Designing a nanobody against a conjugal transfer protein

The target is a conjugal transfer protein from Eubacteriales, or possibly one domain of it: MKEIVTKATVGLRSKKTHEIVAVYPNLVEGLNQEVEKMVKDWYYVQGCANEETLRHCFVDILRENELH

The starting nanobody, numbered sequentially along its chain, is: EVQLVESGGGVVQPGGSLRLSCAASGFTISDYYMYWYRQAAGIERELIASISDDGDTDYVDSVKGRFTISRDNSENTMYLQMNSLRAEDTGLYYCAAMDDGRSLFGPNYWGQGTLVTVSS

Here is the predicted structure of the unmutated complex.
Amino acid sequence: MKEIVTKATVGLRSKKTHEIVAVYPNLVEGLNQEVEKMVKDWYYVQGCANEETLRHCFVDILRENELH
Amino acid sequence: EVQLVESGGGVVQPGGSLRLSCAASGFTISDYYMYWYRQAAGIERELIASISDDGDTDYVDSVKGRFTISRDNSENTMYLQMNSLRAEDTGLYYCAAMDDGRSLFGPNYWGQGTLVTVSS
């Protein structure tokens, strides 16, 4: 069942530790699968990203108290 | 159908030990990241231990050195050995799995939980 993200901060977390790996720079909204693709595509074009790093991360909503 | 069933919870004294089991069906546990979470009353569910598809383990500081996550791939079962139990370890313990595919917002599969009570 698909869910919808509504105006949220999103990023990547480690599958192992759930620690934040990257923060997507804009608020997002849309279907979960579309948001996942957008964040992963964005991360992939960053200079230090690679396919193996993405394989070990998942896209998640980040809460305000986790930023900083 | 994917199913995770926890067992092994109970009442123990401080300093005691318990071994929790998480029997999985509907998927092969060695293909997934597997987790133990716990939830005390009035507190958010917290990740306490993980084992990757490659077998790498990780623990939060509060359980490191006391708890050991492991798996038996032939039984498709994950375990949590809990030693030196403390009153603050009391809670509902869940196993969880994260689908390797298009998993979003953390683990997709959860057990119903097994209760651990540490009291004198």

All structures and binding outcomes here are computed predictions, and none has been tested by experiment.

Variant 1. The changes are Y35D in CDR1 and D53Q in CDR2. The starting nanobody cannot be placed reliably on the target, so neither old residue has known contacts. Computed binding goes down. The variant cannot be placed either, which leaves no contacts to explain the decline, and the starting design is kept.

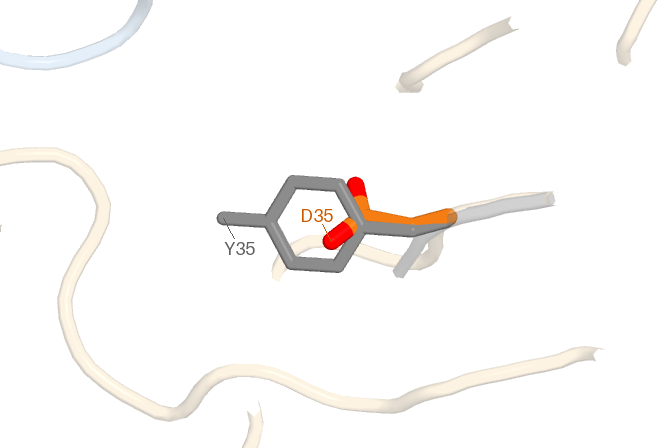
Y35D with the old binder laid onto the new pose, the old side chain gray and the new one orange; target residues, otherwise blue, are too distant to be drawn. Only one of the repeated predictions is pictured each time, with dashes for its possible hydrogen bonds; the text follows the consensus of the predictions, so the two can differ.

Variant 2. D58F in CDR2 and L104Y in CDR3 put aromatic rings at two more positions with no known contacts. Computed binding goes up, making this the best design so far. Binder F58 rests against target loop residues K16 and T17, while binder Y104 meets target N32, Q33 and E36 in a helical region. The rings may help settle the pose by covering two separate patches, though neither change can be credited alone.

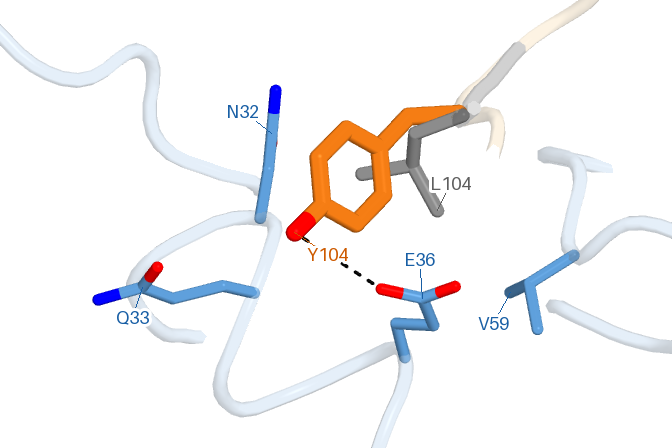
L104Y beside target N32, Q33, E36 and V59.

Variant 3. S103T adds a methyl group to a CDR3 serine that lies against F58 in a target strand. Computed binding stays about level, and the change is not kept. The threonine only grazes target E36 and F58, and binder Y104 loses its contact with target E36. The extra methyl seems to find nothing useful to fill in this arrangement.

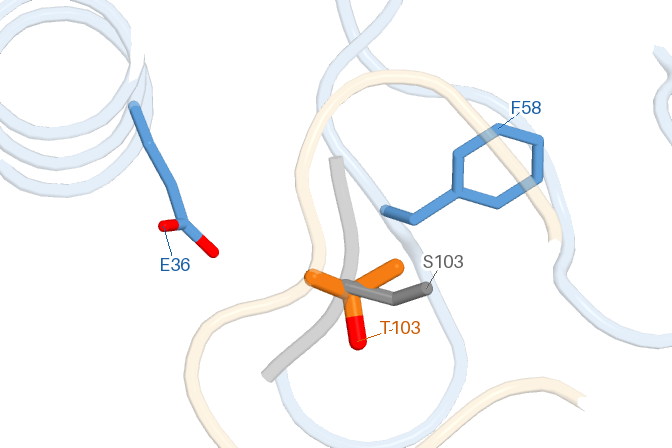
S103T beside target E36 and F58.

Variant 4. S50R replaces a CDR2 serine that hydrogen-bonds to the backbone of target K16, and M98G removes a CDR3 side chain that touches target K15 and F58. Computed binding goes down sharply, and no reliable pose remains. Arginine may be too long for the serine's place and unwelcome near lysines, while glycine gives up methionine's nonpolar packing. Either could account for the loss.

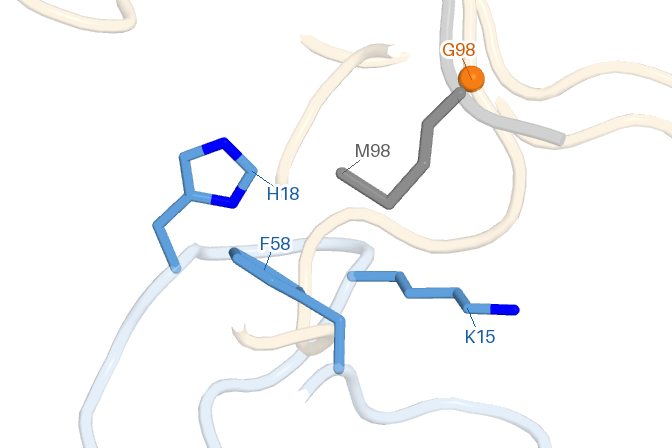
M98G laid onto the earlier design's pose, with target K15, H18 and F58.

Variant 5. M98S, D100W and G106V all fall in CDR3. The methionine sits against target K15 and F58, the aspartate forms a salt bridge with target K15, and the glycine brushes target F58. Together the changes send computed binding far down, leaving the nanobody's position uncertain. Lost packing, a lost charge pair and added bulk are all plausible causes.

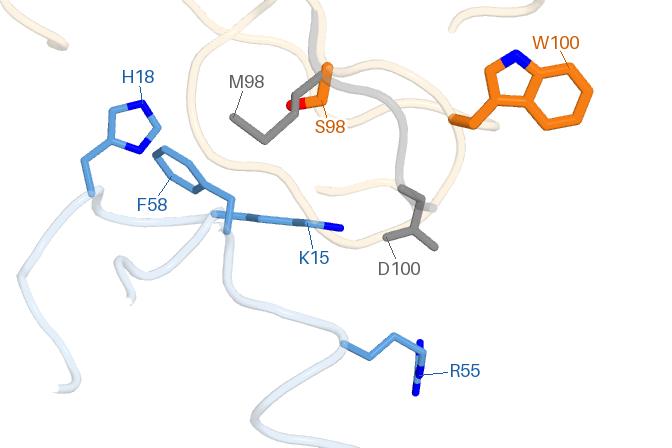
M98S and D100W laid onto the earlier design's pose, with target K15, H18, R55 and F58.

Variant 6. Y35W, F58R and F105P alter all three CDRs. Binder Y35 hydrogen-bonds to the backbone of target K15 and contacts target K15 and H18, and binder F58 covers target K16 and T17. Binder F105 nestles against target V5, N32, D60 and I61, with a backbone hydrogen bond to target V59. Computed binding goes down steeply, with no dependable pose. Proline is a reasonable suspect, since it lacks both the aromatic ring and the backbone NH used in strand pairing, but the other changes may also contribute.

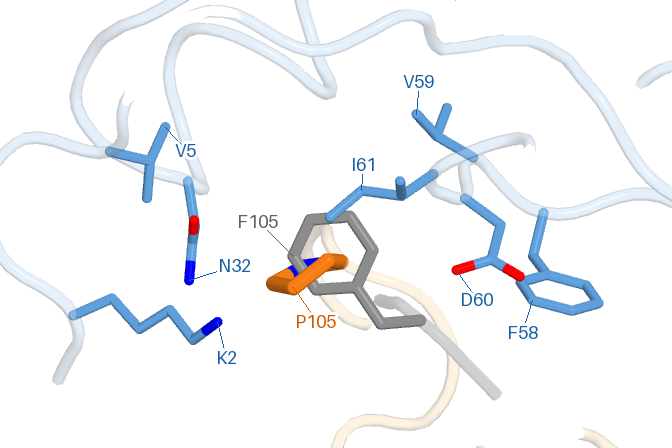
F105P among target residues including V5, N32, V59, D60 and I61.

Variant 7. R102G removes a CDR3 arginine that makes only glancing contact with target E36. Computed binding goes up, and this becomes the best design so far, carrying D58F, L104Y and R102G. The glycine has no steady contact, but its neighbours trade roles. Binder S103 now lies against target N32 and Q33 and hydrogen-bonds to N32 through its backbone, while binder Y104 leaves target N32, Q33 and E36. Glycine's flexibility probably lets the loop settle differently.

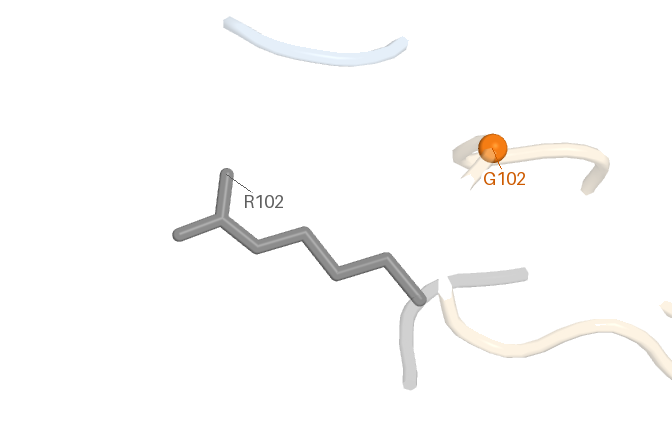
R102G with the old binder laid onto the new pose and no target residue near enough to draw.

Variant 8. Y35A removes the CDR1 ring that contacts target K15 and H18, and F58Y adds a hydroxyl to the CDR2 ring over target K16 and T17. Computed binding goes down a long way, and the complex cannot be modelled with confidence. Alanine cannot supply the tyrosine's packing or side-chain hydrogen bond, a likely cost, although the new hydroxyl's effect cannot be separated from it.

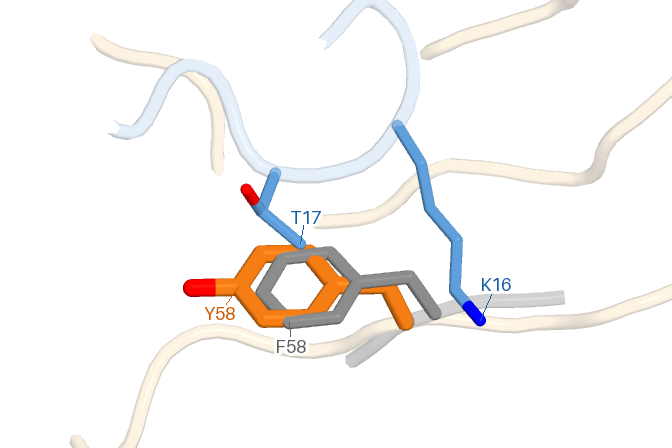
F58Y beside target K16 and T17.

Variant 9. F58D and Y104L restore two starting residues, and D100S accompanies them. Binder F58 covers target K16 and T17, binder D100 pairs with target K15, and binder Y104 has no steady partner. Computed binding goes down. Binder D58 touches only target K16, and binder S100 makes a backbone hydrogen bond to target K15. Binder L104 reaches target N32, E36 and V59, and binder Y35 gains a hydrogen bond to target H18, but binder Y33 and S103 lose target K16 and N32, respectively. The gains apparently do not repay these losses and the missing salt bridge.

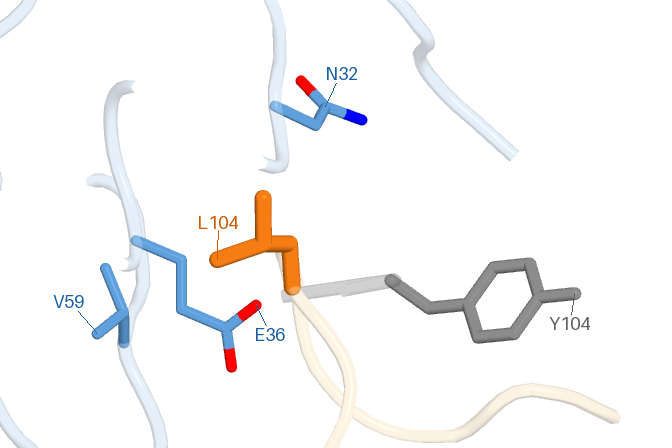
Y104L beside target N32, E36 and V59.

Variant 10. Y33E and Y35E in CDR1 come with S103Y in CDR3. Between them the two old tyrosines contact target K15, K16 and H18, while the serine touches target N32 and Q33 and hydrogen-bonds to target N32 and E36. Computed binding goes down heavily, and no clear pose emerges. Negative charge near the target's lysines may be a poor substitute for aromatic packing, or the new ring at binder position 103 may not fit.

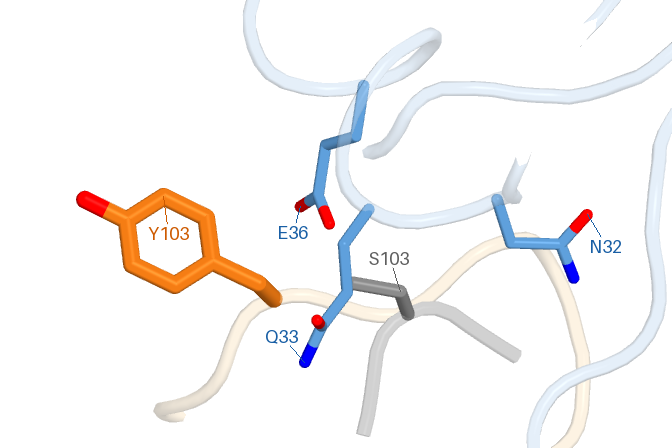
S103Y beside target N32, Q33 and E36.

Variant 11. S103Y and G106V enlarge two small CDR3 residues. The serine engages target N32, Q33 and E36, and the glycine skims target F58 and V59. Here computed binding goes far down, without a trustworthy placement. This stretch of CDR3 runs close to the target, so either larger side chain could push it away.

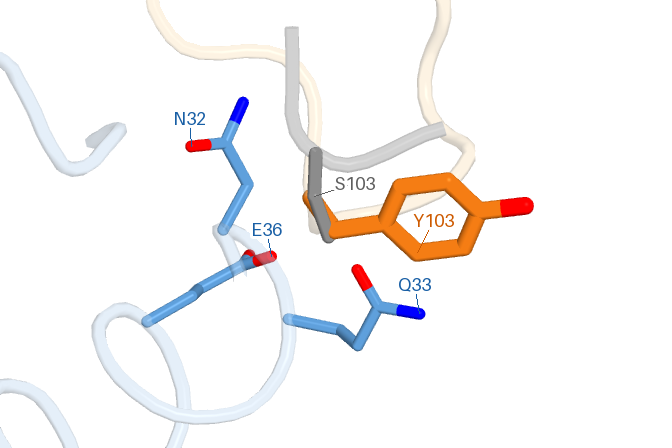
S103Y with target N32, Q33 and E36 nearby.

Variant 12. F58D, S103T and G106P replace the ring over target K16 and T17, the serine at target N32, Q33 and E36, and the glycine next to target F58 and V59. Computed binding goes down sharply, and the pose is unresolved. Proline could distort the backbone beside the target strand, but the lost ring and the branched threonine may share the blame.

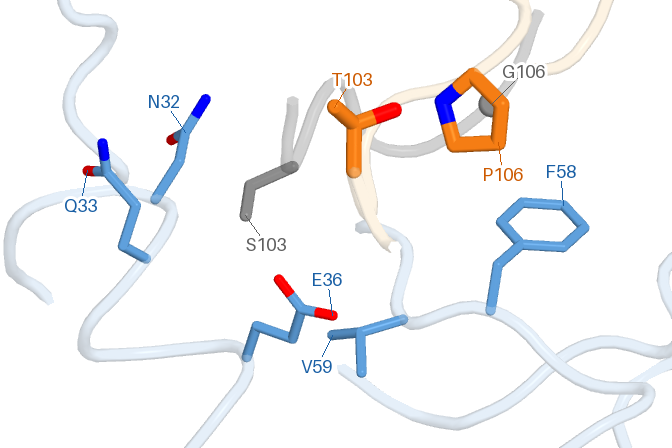
S103T and G106P with target N32, Q33, E36, F58 and V59.

Variant 13. D100S alone replaces the CDR3 aspartate that forms a salt bridge with target K15. Computed binding goes down. The serine holds that lysine through a backbone hydrogen bond instead. Binder Y104 returns to target N32, Q33 and E36, while binder Y33 loses target K16 and binder S103 loses target N32. Variant 9 shares those losses, suggesting that the charge pair helps organize this design's wider interface.

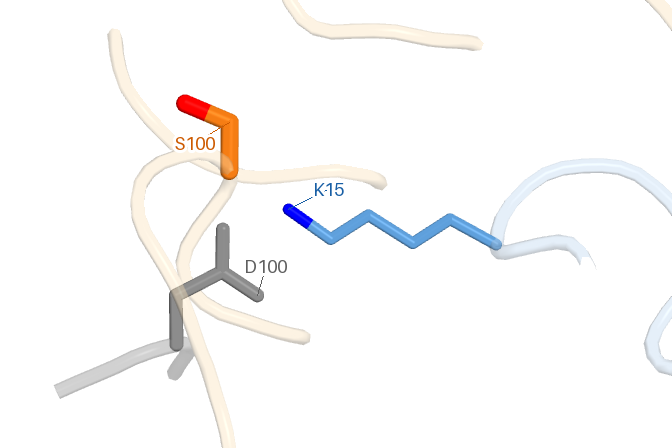
D100S near target K15, with the old binder laid onto the new pose.

Variant 14. Y33F takes the hydroxyl off a CDR1 ring lying against target K15 and K16, and S50Y enlarges the CDR2 serine bonded to the backbone of target K16. Computed binding goes down by a wide margin, with no reliable placement. Crowding at binder position 50 would fit both this result and variant 4, although neither tests that position alone.

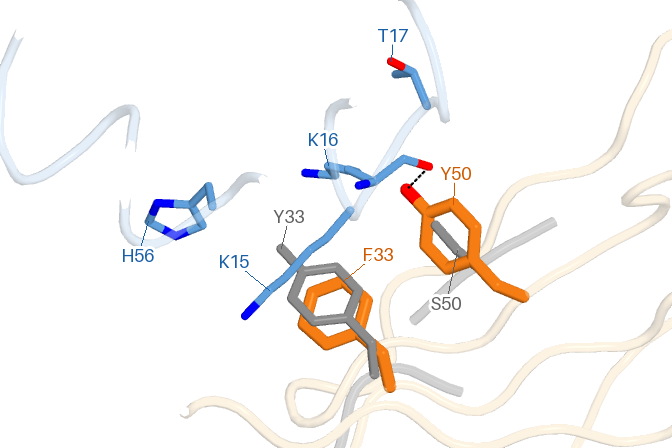
Y33F and S50Y with target K15, K16, T17 and H56.

Variant 15. M98W and S103Y bring large rings into CDR3, replacing the methionine against target K15 and F58 and the serine at target N32, Q33 and E36. Computed binding goes down steeply, and the nanobody has no settled position. Every variant containing S103Y has fared this way, which suggests limited room there, but each also carries other changes.

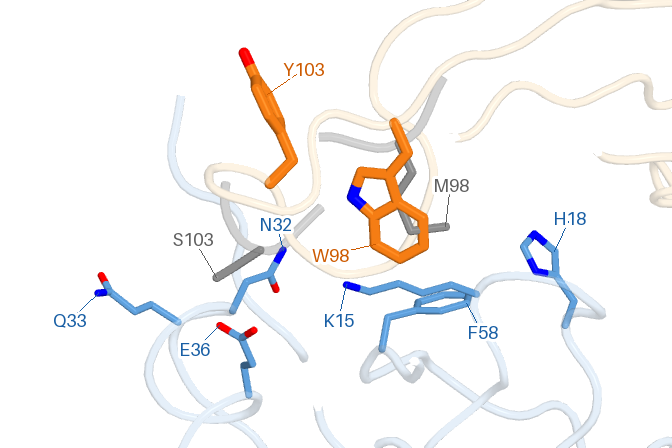
S103Y and M98W with target K15, H18, N32, Q33, E36 and F58.

Variant 16. S103T is now made with glycine at binder position 102, where the old serine packs against target N32 and Q33 and hydrogen-bonds to target N32 and E36. Computed binding goes down. The threonine keeps only the backbone hydrogen bond to target N32, and binder F105 loses target I61. The change was neutral in variant 3, and it probably costs more here because the serine has more to lose.

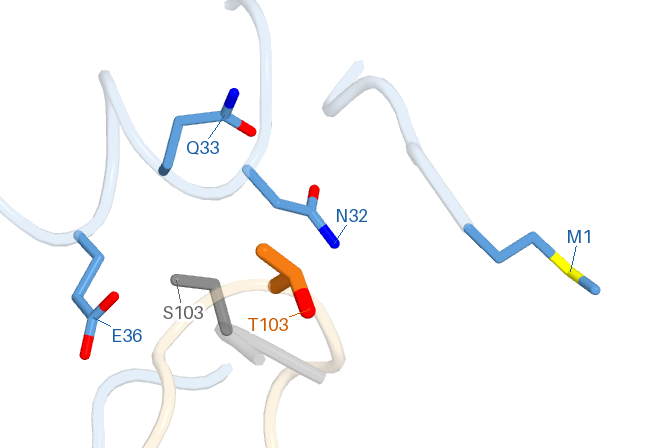
S103T with target M1, N32, Q33 and E36.

Variant 17. Y35D alone replaces the CDR1 tyrosine that contacts target K15 and H18 and hydrogen-bonds to that lysine's backbone. Computed binding goes far down, and no convincing pose is left. This design evidently depends on the tyrosine, probably because the short aspartate cannot provide the same packing or reach.

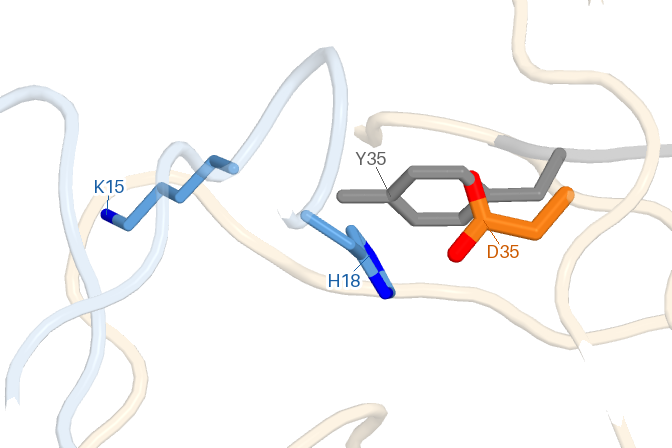
Y35D beside target K15 and H18.

Variant 18. Y35D, D100S and S103T are combined, still on variant 7. They replace the tyrosine at target K15 and H18, the aspartate paired with target K15, and the serine at target N32, Q33 and E36. Computed binding goes up, giving a new best design so far, even though each change alone lowers it. Binder D35 hydrogen-bonds to target H18, and the backbones of binder D99, S100 and G102 all bond to target K15. Binder T103 moves against target K40, L54 and F58, with hydrogen bonds to K40 and the backbone of L54, and binder Y104 regains target E36. In exchange, binder Y37 and S50 lose their hydrogen bonds to target H18 and K16, and binder L47 leaves target T17. The changes seem to support a different seating of CDR3 that none achieves separately.

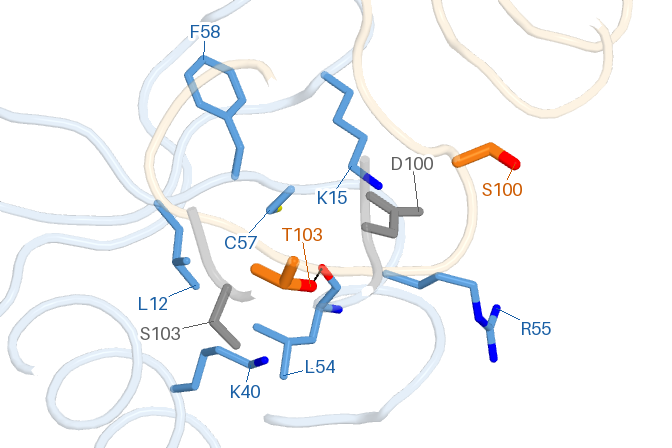
S103T and D100S with the old binder laid onto the new pose, near target residues including K15, K40, L54 and F58.

The best design overall is variant 18, which carries Y35D, D58F, D100S, R102G, S103T and L104Y. Its computed binding is far above that of the start, and its interface is predicted with moderate confidence.

Its sequence is: EVQLVESGGGVVQPGGSLRLSCAASGFTISDYYMDWYRQAAGIERELIASISDDGDTFYVDSVKGRFTISRDNSENTMYLQMNSLRAEDTGLYYCAAMDSGGTYFGPNYWGQGTLVTVSS

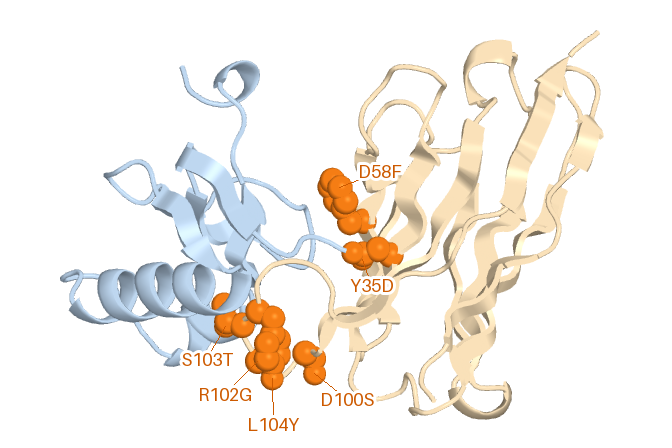
The whole final complex, with the target pale blue, the binder pale orange and the side chains that differ from the start as orange spheres.

The predictions favor a binder whose CDR3 lies along the target strand around V59. Binder Y104 and G106 pair with that residue's backbone, and the ring of binder F105 packs against target V5, N32, V35, V59 and I61. A small hydroxyl-bearing residue suits binder position 103, glycine suits 102, and a flexible nonpolar methionine at 98 spans target K15 and F58.

At the target loop from K15 to H18, the predictions favor aromatic packing with polar partners around it. Binder Y33 and F58 cover target K15 to T17, binder D56 forms a salt bridge with target K16, and the CDR3 backbone holds target K15. Binder D35, Y37 and L47 meet target H18. The framework adds a salt bridge from E44 to target R63 and packing from W110 to target M1.

The predictions disfavor variants with bulky residues at binder positions 50 or 103, proline at 105, or replacements for M98 or G106, though all of this evidence comes from combined changes. Binder positions 35, 100 and 103 are best treated as a set: aspartate, serine and threonine are favored together, while introducing any one alone into variant 7 lowers computed binding.